The starting design was a 119-residue nanobody (VHH), modelled against a helical face of a bacterial coiled coil domain-containing protein. All binding calls here, like the structures behind them, came from computation rather than experiment. Residues are numbered sequentially along each chain, not by an antibody scheme.

Target sequence: MNSKDRYMQKMEDKLEEWSAEIDLMAAKAGKVAAGARAEYHEQIAVLRGKQEEARQKLKEAQQSGENAWEDLAAGIDLAWTAMREAVTSARTRFK

Starting nanobody: QVQLVESGGGLVQAGGSLRLSCGASGTPFRIVLMGWYRQASGKQRELVASIFSSGIIDYADSVKGRFTISRDNAKNTVYLQMNSLKPEDTAVYYCKAIVVDVDGRARYWGQGTQVTVSS

Predicted complex (target, then binder):
């Protein structure tokens, strides 16, 4: 298994863990103050959108040649980092 | 505008160990990937180990189990612990970084450090 395939498998695992975390946040919506619940659901939708964006970049990288994969992987890694920051920010903002 | 400085190379007997360091400095930046490549005389540069900002780590098959990459984010420094060294590990080792700064994504290489493993 080459370096590209190893990275893709590990990033897929991270995205799945992230998906589970977003689902857990969505399940806890009843614990958010009633006046903030609409905004909380909007933030969950934003996080899911960012997750889909990262999956699209992963798909593009899976289709790339061996020569370009590190640069594509860096782009995926940046997207993942941005999503994790957004999840952290949402958790802080809504407790 | 980012500078990479390697250190820690040298001459070592087979079976021995070395620890390489690579520090990144310069204009404000965020590191996305740091890693080590090596180039033996007359050969193409090859990946040895890499670590992404996400924490994903990859190793070349030839060094897996013997080399360990790690980083200290506070110092913007990556390390390569090389154990159970073999003569075929003899090469110039280069640090590589992919960063994001105010001008976007950029790649940087260090000047290289020689590792020589005698039998």

CDR2 made much of the interface. Binder F52 lay against target Y7, W69, A73 and D77, binder S53 and S54 hydrogen-bonded to target D77, and binder I56 rested among target Y7, K10, M11 and K14. Binder V32, I98 and V100 covered the target's nonpolar A74–L78 patch, while binder R30, D58, K96 and R107 formed salt bridges with target E85, R6, E70 and D71, respectively. Each candidate was built on the best design so far, called the template, and compared with it. Changes always refer to the binder.

The first candidate changed S to G at position 54 and Y to I at position 59, both in CDR2. S54 had hydrogen-bonded to target D77 and leaned on W80, while Y59 only grazed target R6. As a result, predicted affinity decreased sharply. No reliable pose emerged, and the two changes could not be separated.

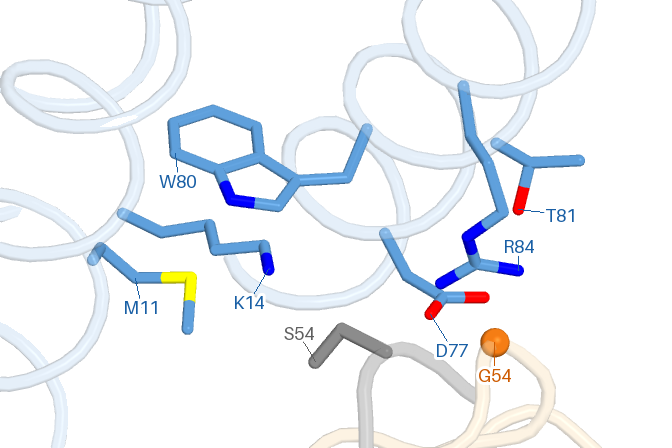
S to G at position 54 near target K14, D77 and W80, with old side chains gray, new ones orange and target residues blue. These views use one predicted model apiece and draw its polar contacts as dashes; the text counts only contacts that most of the models share.

The next changed Y to G at position 59 alone, again replacing the residue that brushed target R6. If this change were made, binding would probably be severely compromised. The complex could not be modelled with confidence. So faint a contact does not explain this, though the tyrosine may have supported the nanobody's own fold.

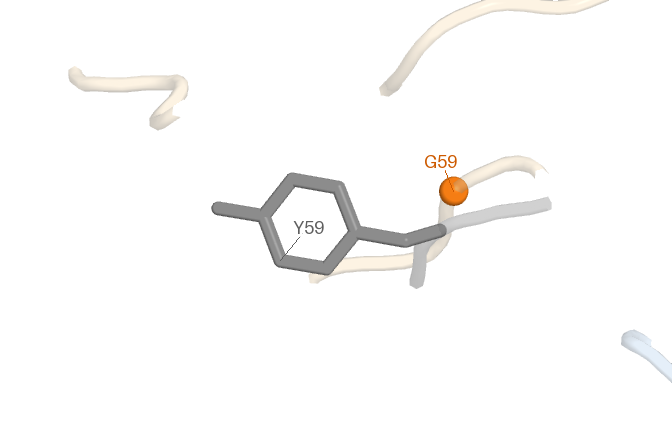
Y to G at position 59, with no target residue close enough to draw.

L to Y at position 33 (CDR1) was paired with K to R at position 96 (CDR3). L33 had made no steady contact, and K96 had a salt bridge with target E70. The predicted effect on binding was positive, and this became the template. Y33 and binder I98 now lay against target E70, and binder R107 against D71, although R96 only skimmed those acids and binder D58 sat less closely on target S3. Fuller packing around E70 may have helped, but neither change could be credited alone.

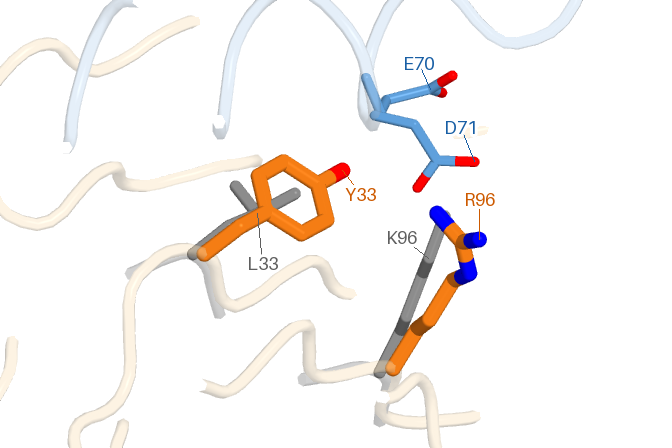
L to Y at position 33 and K to R at position 96, beside target E70 and D71.

I to F at position 56 replaced the CDR2 residue nestled among target Y7, K10, M11 and K14. Computed affinity fell steeply as a result. No dependable pose was found, suggesting that this site suited the shape of isoleucine and that hydrophobicity alone was insufficient.

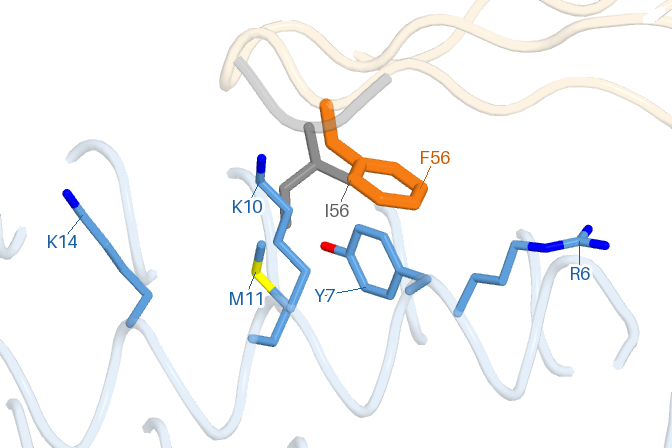
I to F at position 56, among target Y7, K10, M11 and K14.

Another candidate combined V to T at position 32 (CDR1) with D to S at position 58 (CDR2). V32 had covered target A74 and L78, while D58 had a hydrogen bond to target S3 and a salt bridge with R6. With these changes, binding would probably be much weaker. The binder's placement was uncertain. Either a hydroxyl on the nonpolar patch or the lost charge pair could have been responsible.

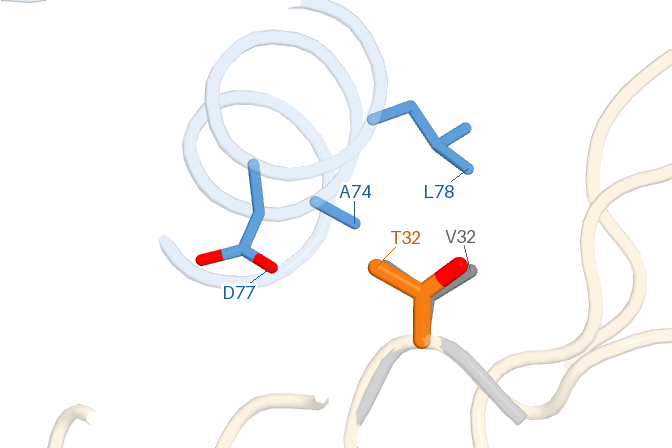
V to T at position 32, overlaid on the template's pose near target A74, D77 and L78.

R to V at position 105 replaced a CDR3 arginine that hydrogen-bonded to the backbone of target D71. The modelled effect on binding was strongly negative, and no credible pose remained. Valine lacks both the reach and the positive charge that presumably suited this acidic region.

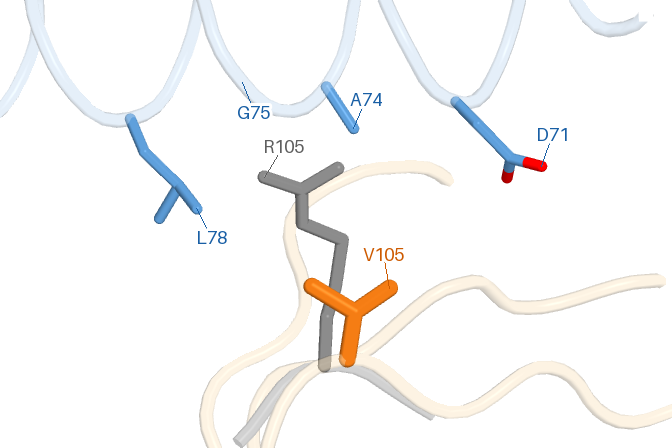
R to V at position 105, overlaid on the template's pose near target D71, A74, G75 and L78.

V to Y at position 32 was tried with S to R at position 53. V32 had contacted target A74 and L78, and S53 had hydrogen-bonded to target D77 and T81. Together they greatly decreased predicted affinity, leaving the pose unresolved. The two much longer side chains may have crowded the helix, but their separate effects were unknown.

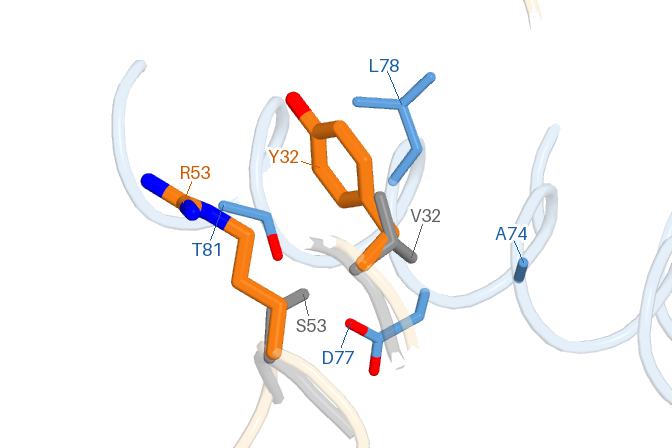
V to Y at position 32 and S to R at position 53, facing target A74, D77, L78 and T81.

F to W at position 52 enlarged the CDR2 ring lying against target Y7, W69, A73 and D77. If this change were made, binding would probably be improved, and it was carried forward. W52 kept those neighbours and also reached target A74. Binder R105 replaced I98 against A74, and binder R107 loosened its packing on target D71. The broader indole probably filled the space beside the small alanines more completely.

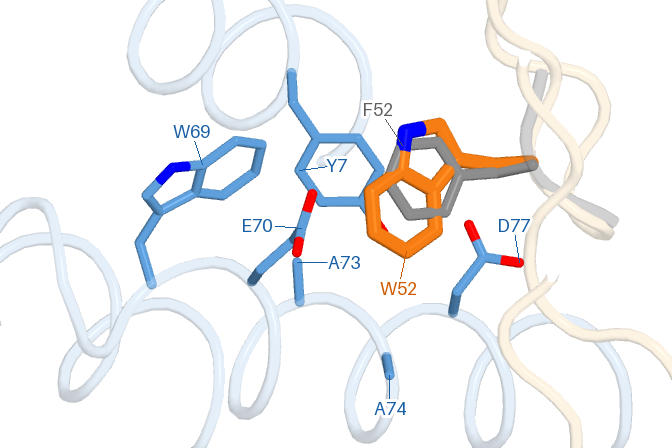
F to W at position 52, against target Y7, W69, A73, A74 and D77.

S to L at position 54 came with I to V at position 56. S54 now hydrogen-bonded to target K14 and D77 and lay against K14 and W80, while I56 still occupied its site by target Y7 and M11. The expected effect on binding was strongly negative, with no trustworthy pose. Leucine removed a hydroxyl and valine shortened a well-seated side chain, and either could have mattered.

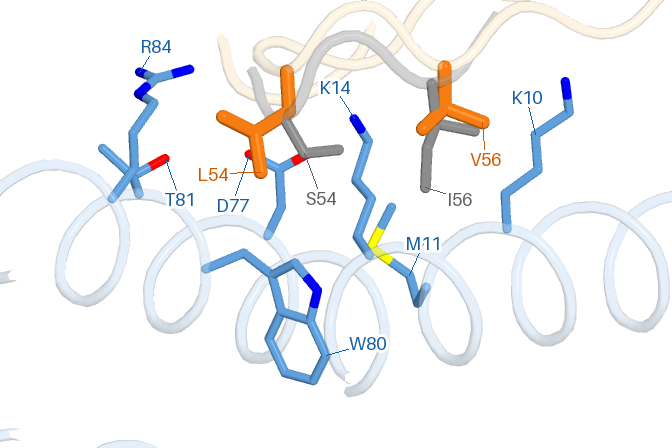
S to L at position 54 and I to V at position 56, near target M11, K14, D77 and W80.

R to G at position 107 removed the CDR3 side chain that formed a salt bridge with target D71. As a result, predicted affinity dropped greatly. The model did not settle on a pose, plausibly because the charge pair was lost or glycine loosened the loop.

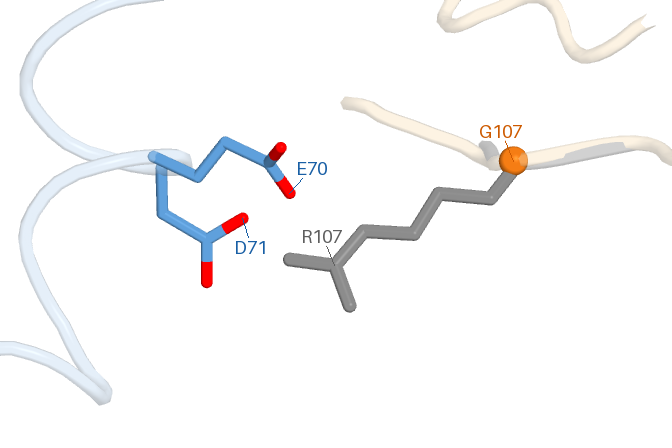
R to G at position 107, overlaid on the template's pose beside target E70 and D71.

R to H at position 96 replaced an arginine that, in this template, formed a salt bridge with target E70. Were it made, binding would probably be largely untouched, so the template stayed. H96 made no steady contact, but binder R107 picked up a salt bridge with E70, which may have compensated.

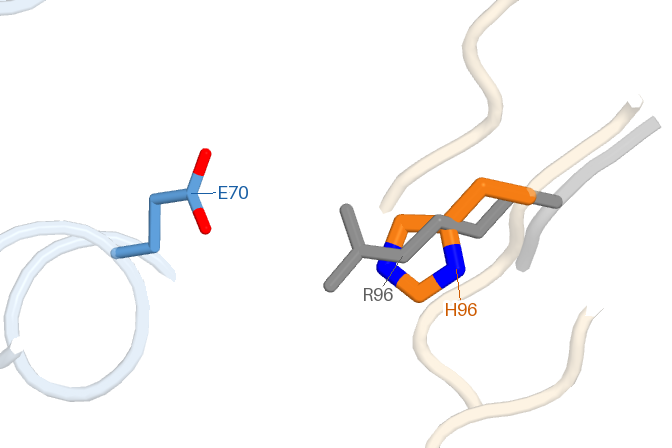
R to H at position 96, near target E70.

I to V at position 57 altered a CDR2 residue whose backbone hydrogen-bonded to target K10. The predicted effect on binding was about neutral, and the change was not kept. V57 made the same bond, as expected for a contact that did not involve the side chain.

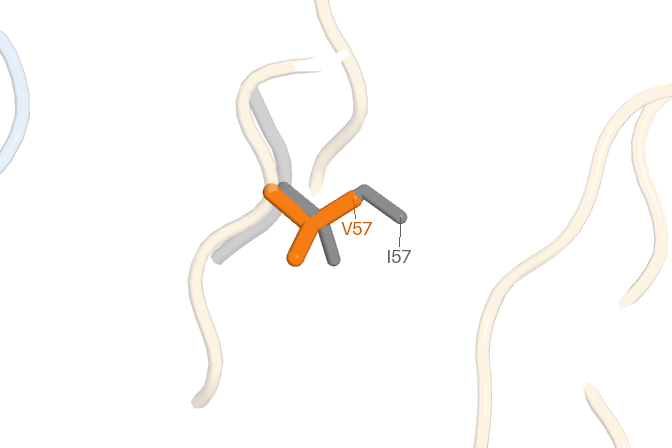
I to V at position 57, with no target residue close enough to draw.

S to E at position 54 replaced the serine held among target K14, D77 and W80. In consequence, computed affinity decreased sharply, and no convincing pose was obtained. Glutamate was probably too long for this spot, and its charge would be expected to repel D77.

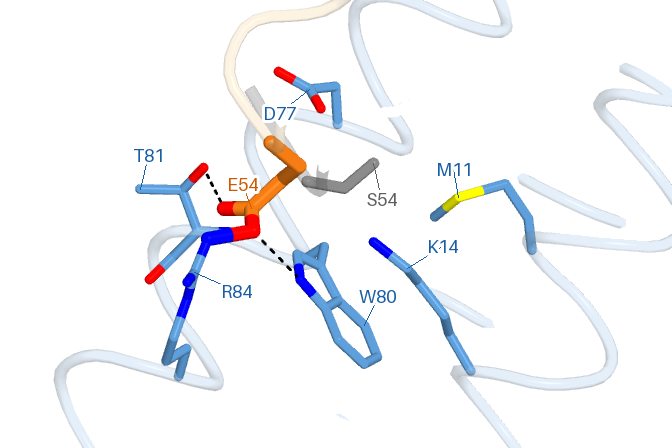
S to E at position 54, near target K14, D77, W80 and R84.

S to L at position 53 exchanged the neighbouring serine, which hydrogen-bonded to target D77 and T81. With this change, binding would probably be improved, and the candidate became the template. L53 kept the backbone bond to D77 and settled against T81, while binder R105 lost its hold on target D71 and A74. Nonpolar contact with the threonine apparently outweighed the lost hydrogen bonds.

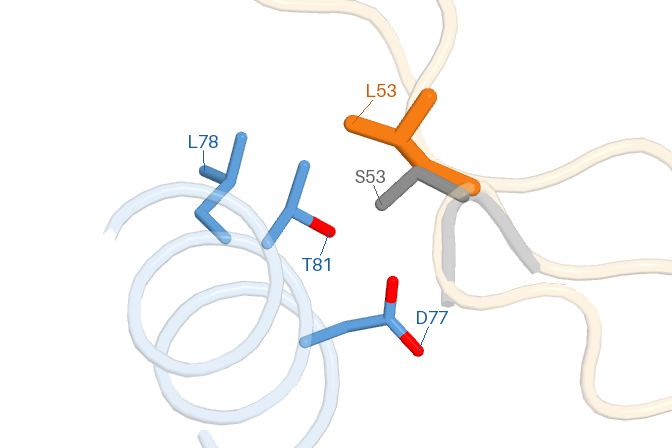
S to L at position 53, beside target D77, L78 and T81.

W to L at position 52 was combined with S to G at position 54. W52 had spanned target Y7, W69, A73, A74 and D77, and S54 had engaged target K14, D77 and W80. The modelled effect on binding was strongly negative, and the pose became unreliable. Both changes shrank central side chains, so neither could be singled out.

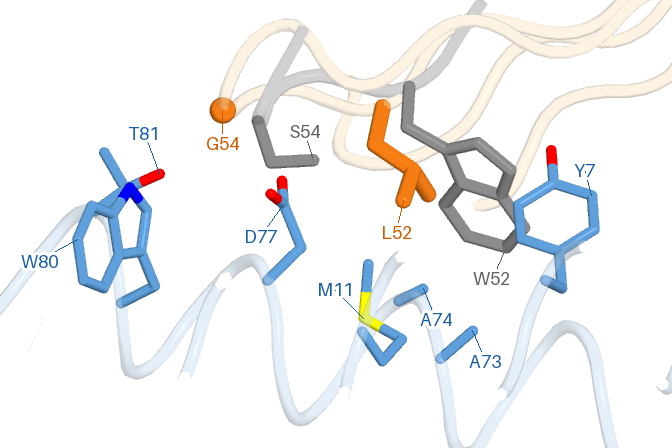
W to L at position 52 and S to G at position 54, near target Y7, A73, D77 and W80.

R to D at position 105 reversed the charge of a residue that now only brushed target D71, A74, G75 and L78. Predicted affinity fell steeply as a result, with no well-defined pose. The light contacts did not account for this. Since valine had also fared poorly, positive charge near the acidic helix, or a role in shaping CDR3, may have mattered.

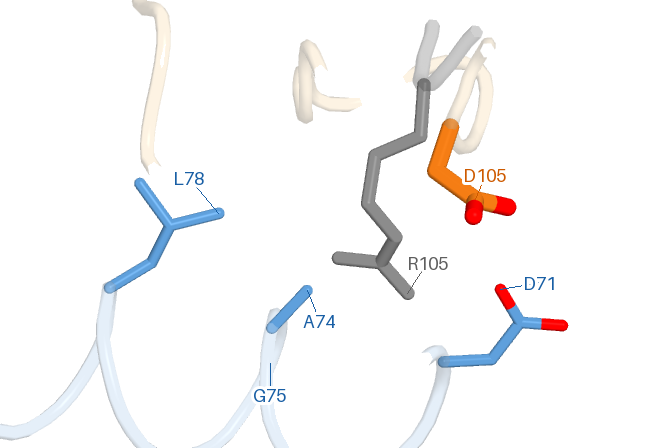
R to D at position 105, overlaid on the template's pose near target D71, A74, G75 and L78.

S to G at position 54 was then made alone, at the serine touching target K14, D77 and W80. If this change were made, binding would probably be compromised, though less severely than in the earlier pairings. G54 kept only the backbone bond to D77. Binder V100 left target L78, and binder R105 regained target A74. Serine seemed to supply a hydroxyl that glycine lacked, without the bulk of leucine or glutamate.

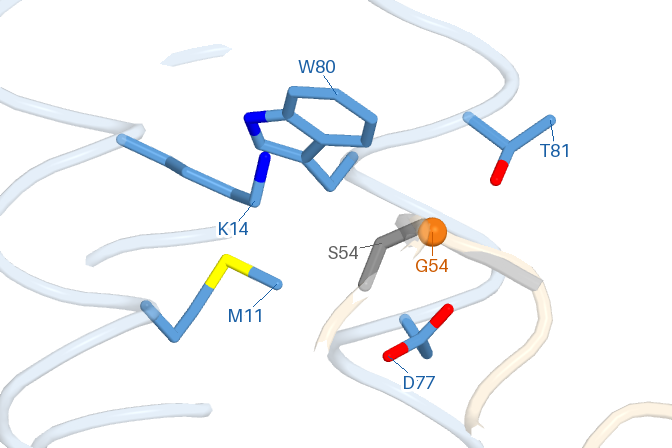
S to G at position 54, near target K14, D77 and W80.

L to G at position 53 was paired with D to E at position 58. L53 had bonded to target D77 through its backbone and rested on T81, while D58 had engaged target S3 and R6. The predicted effect on binding was strongly negative. G53 kept the backbone bond but lost T81, and E58 kept only the bond to S3. Target R6 paired instead with binder D61, close to the like charge of binder K64, and binder I98 regained target E70. Either the lost packing or the displaced salt bridge may have been costly.

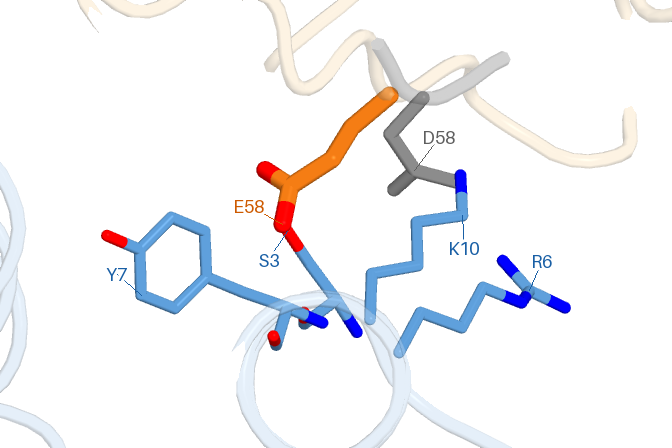
D to E at position 58, near target S3, R6, Y7 and K10.

The best design was therefore the template carrying Y33, W52, L53 and R96. It was predicted to bind far better than the start, with moderate confidence in its interface.

Final nanobody: QVQLVESGGGLVQAGGSLRLSCGASGTPFRIVYMGWYRQASGKQRELVASIWLSGIIDYADSVKGRFTISRDNAKNTVYLQMNSLKPEDTAVYYCRAIVVDVDGRARYWGQGTQVTVSS

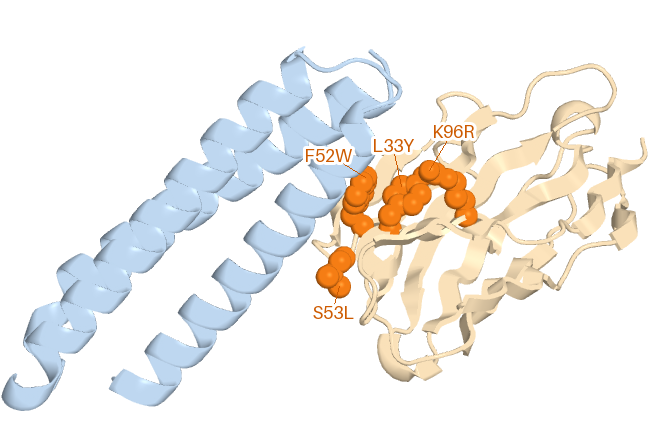
The final complex, with the target pale blue, the binder pale orange and side chains that differ from the start as orange spheres.

Overall, the predictions favored a closely fitted CDR2: a broad aromatic at position 52 against target Y7, W69 and the alanines, leucine at 53 on T81, serine at 54 bonding to D77, and isoleucine at 56 by Y7 and M11. Around this core they favored arginines at 105 and 107 near target D71 and, on evidence from paired changes only, valine at 32 on A74 and L78 and aspartate at 58 facing R6. Positions 57 and 96 tolerated valine and histidine, respectively. The changes to avoid were glycine or longer side chains at 54, an aromatic ring at 56, loss of the arginine at 105 or 107, and removal of Y59 despite its faint contact with the target.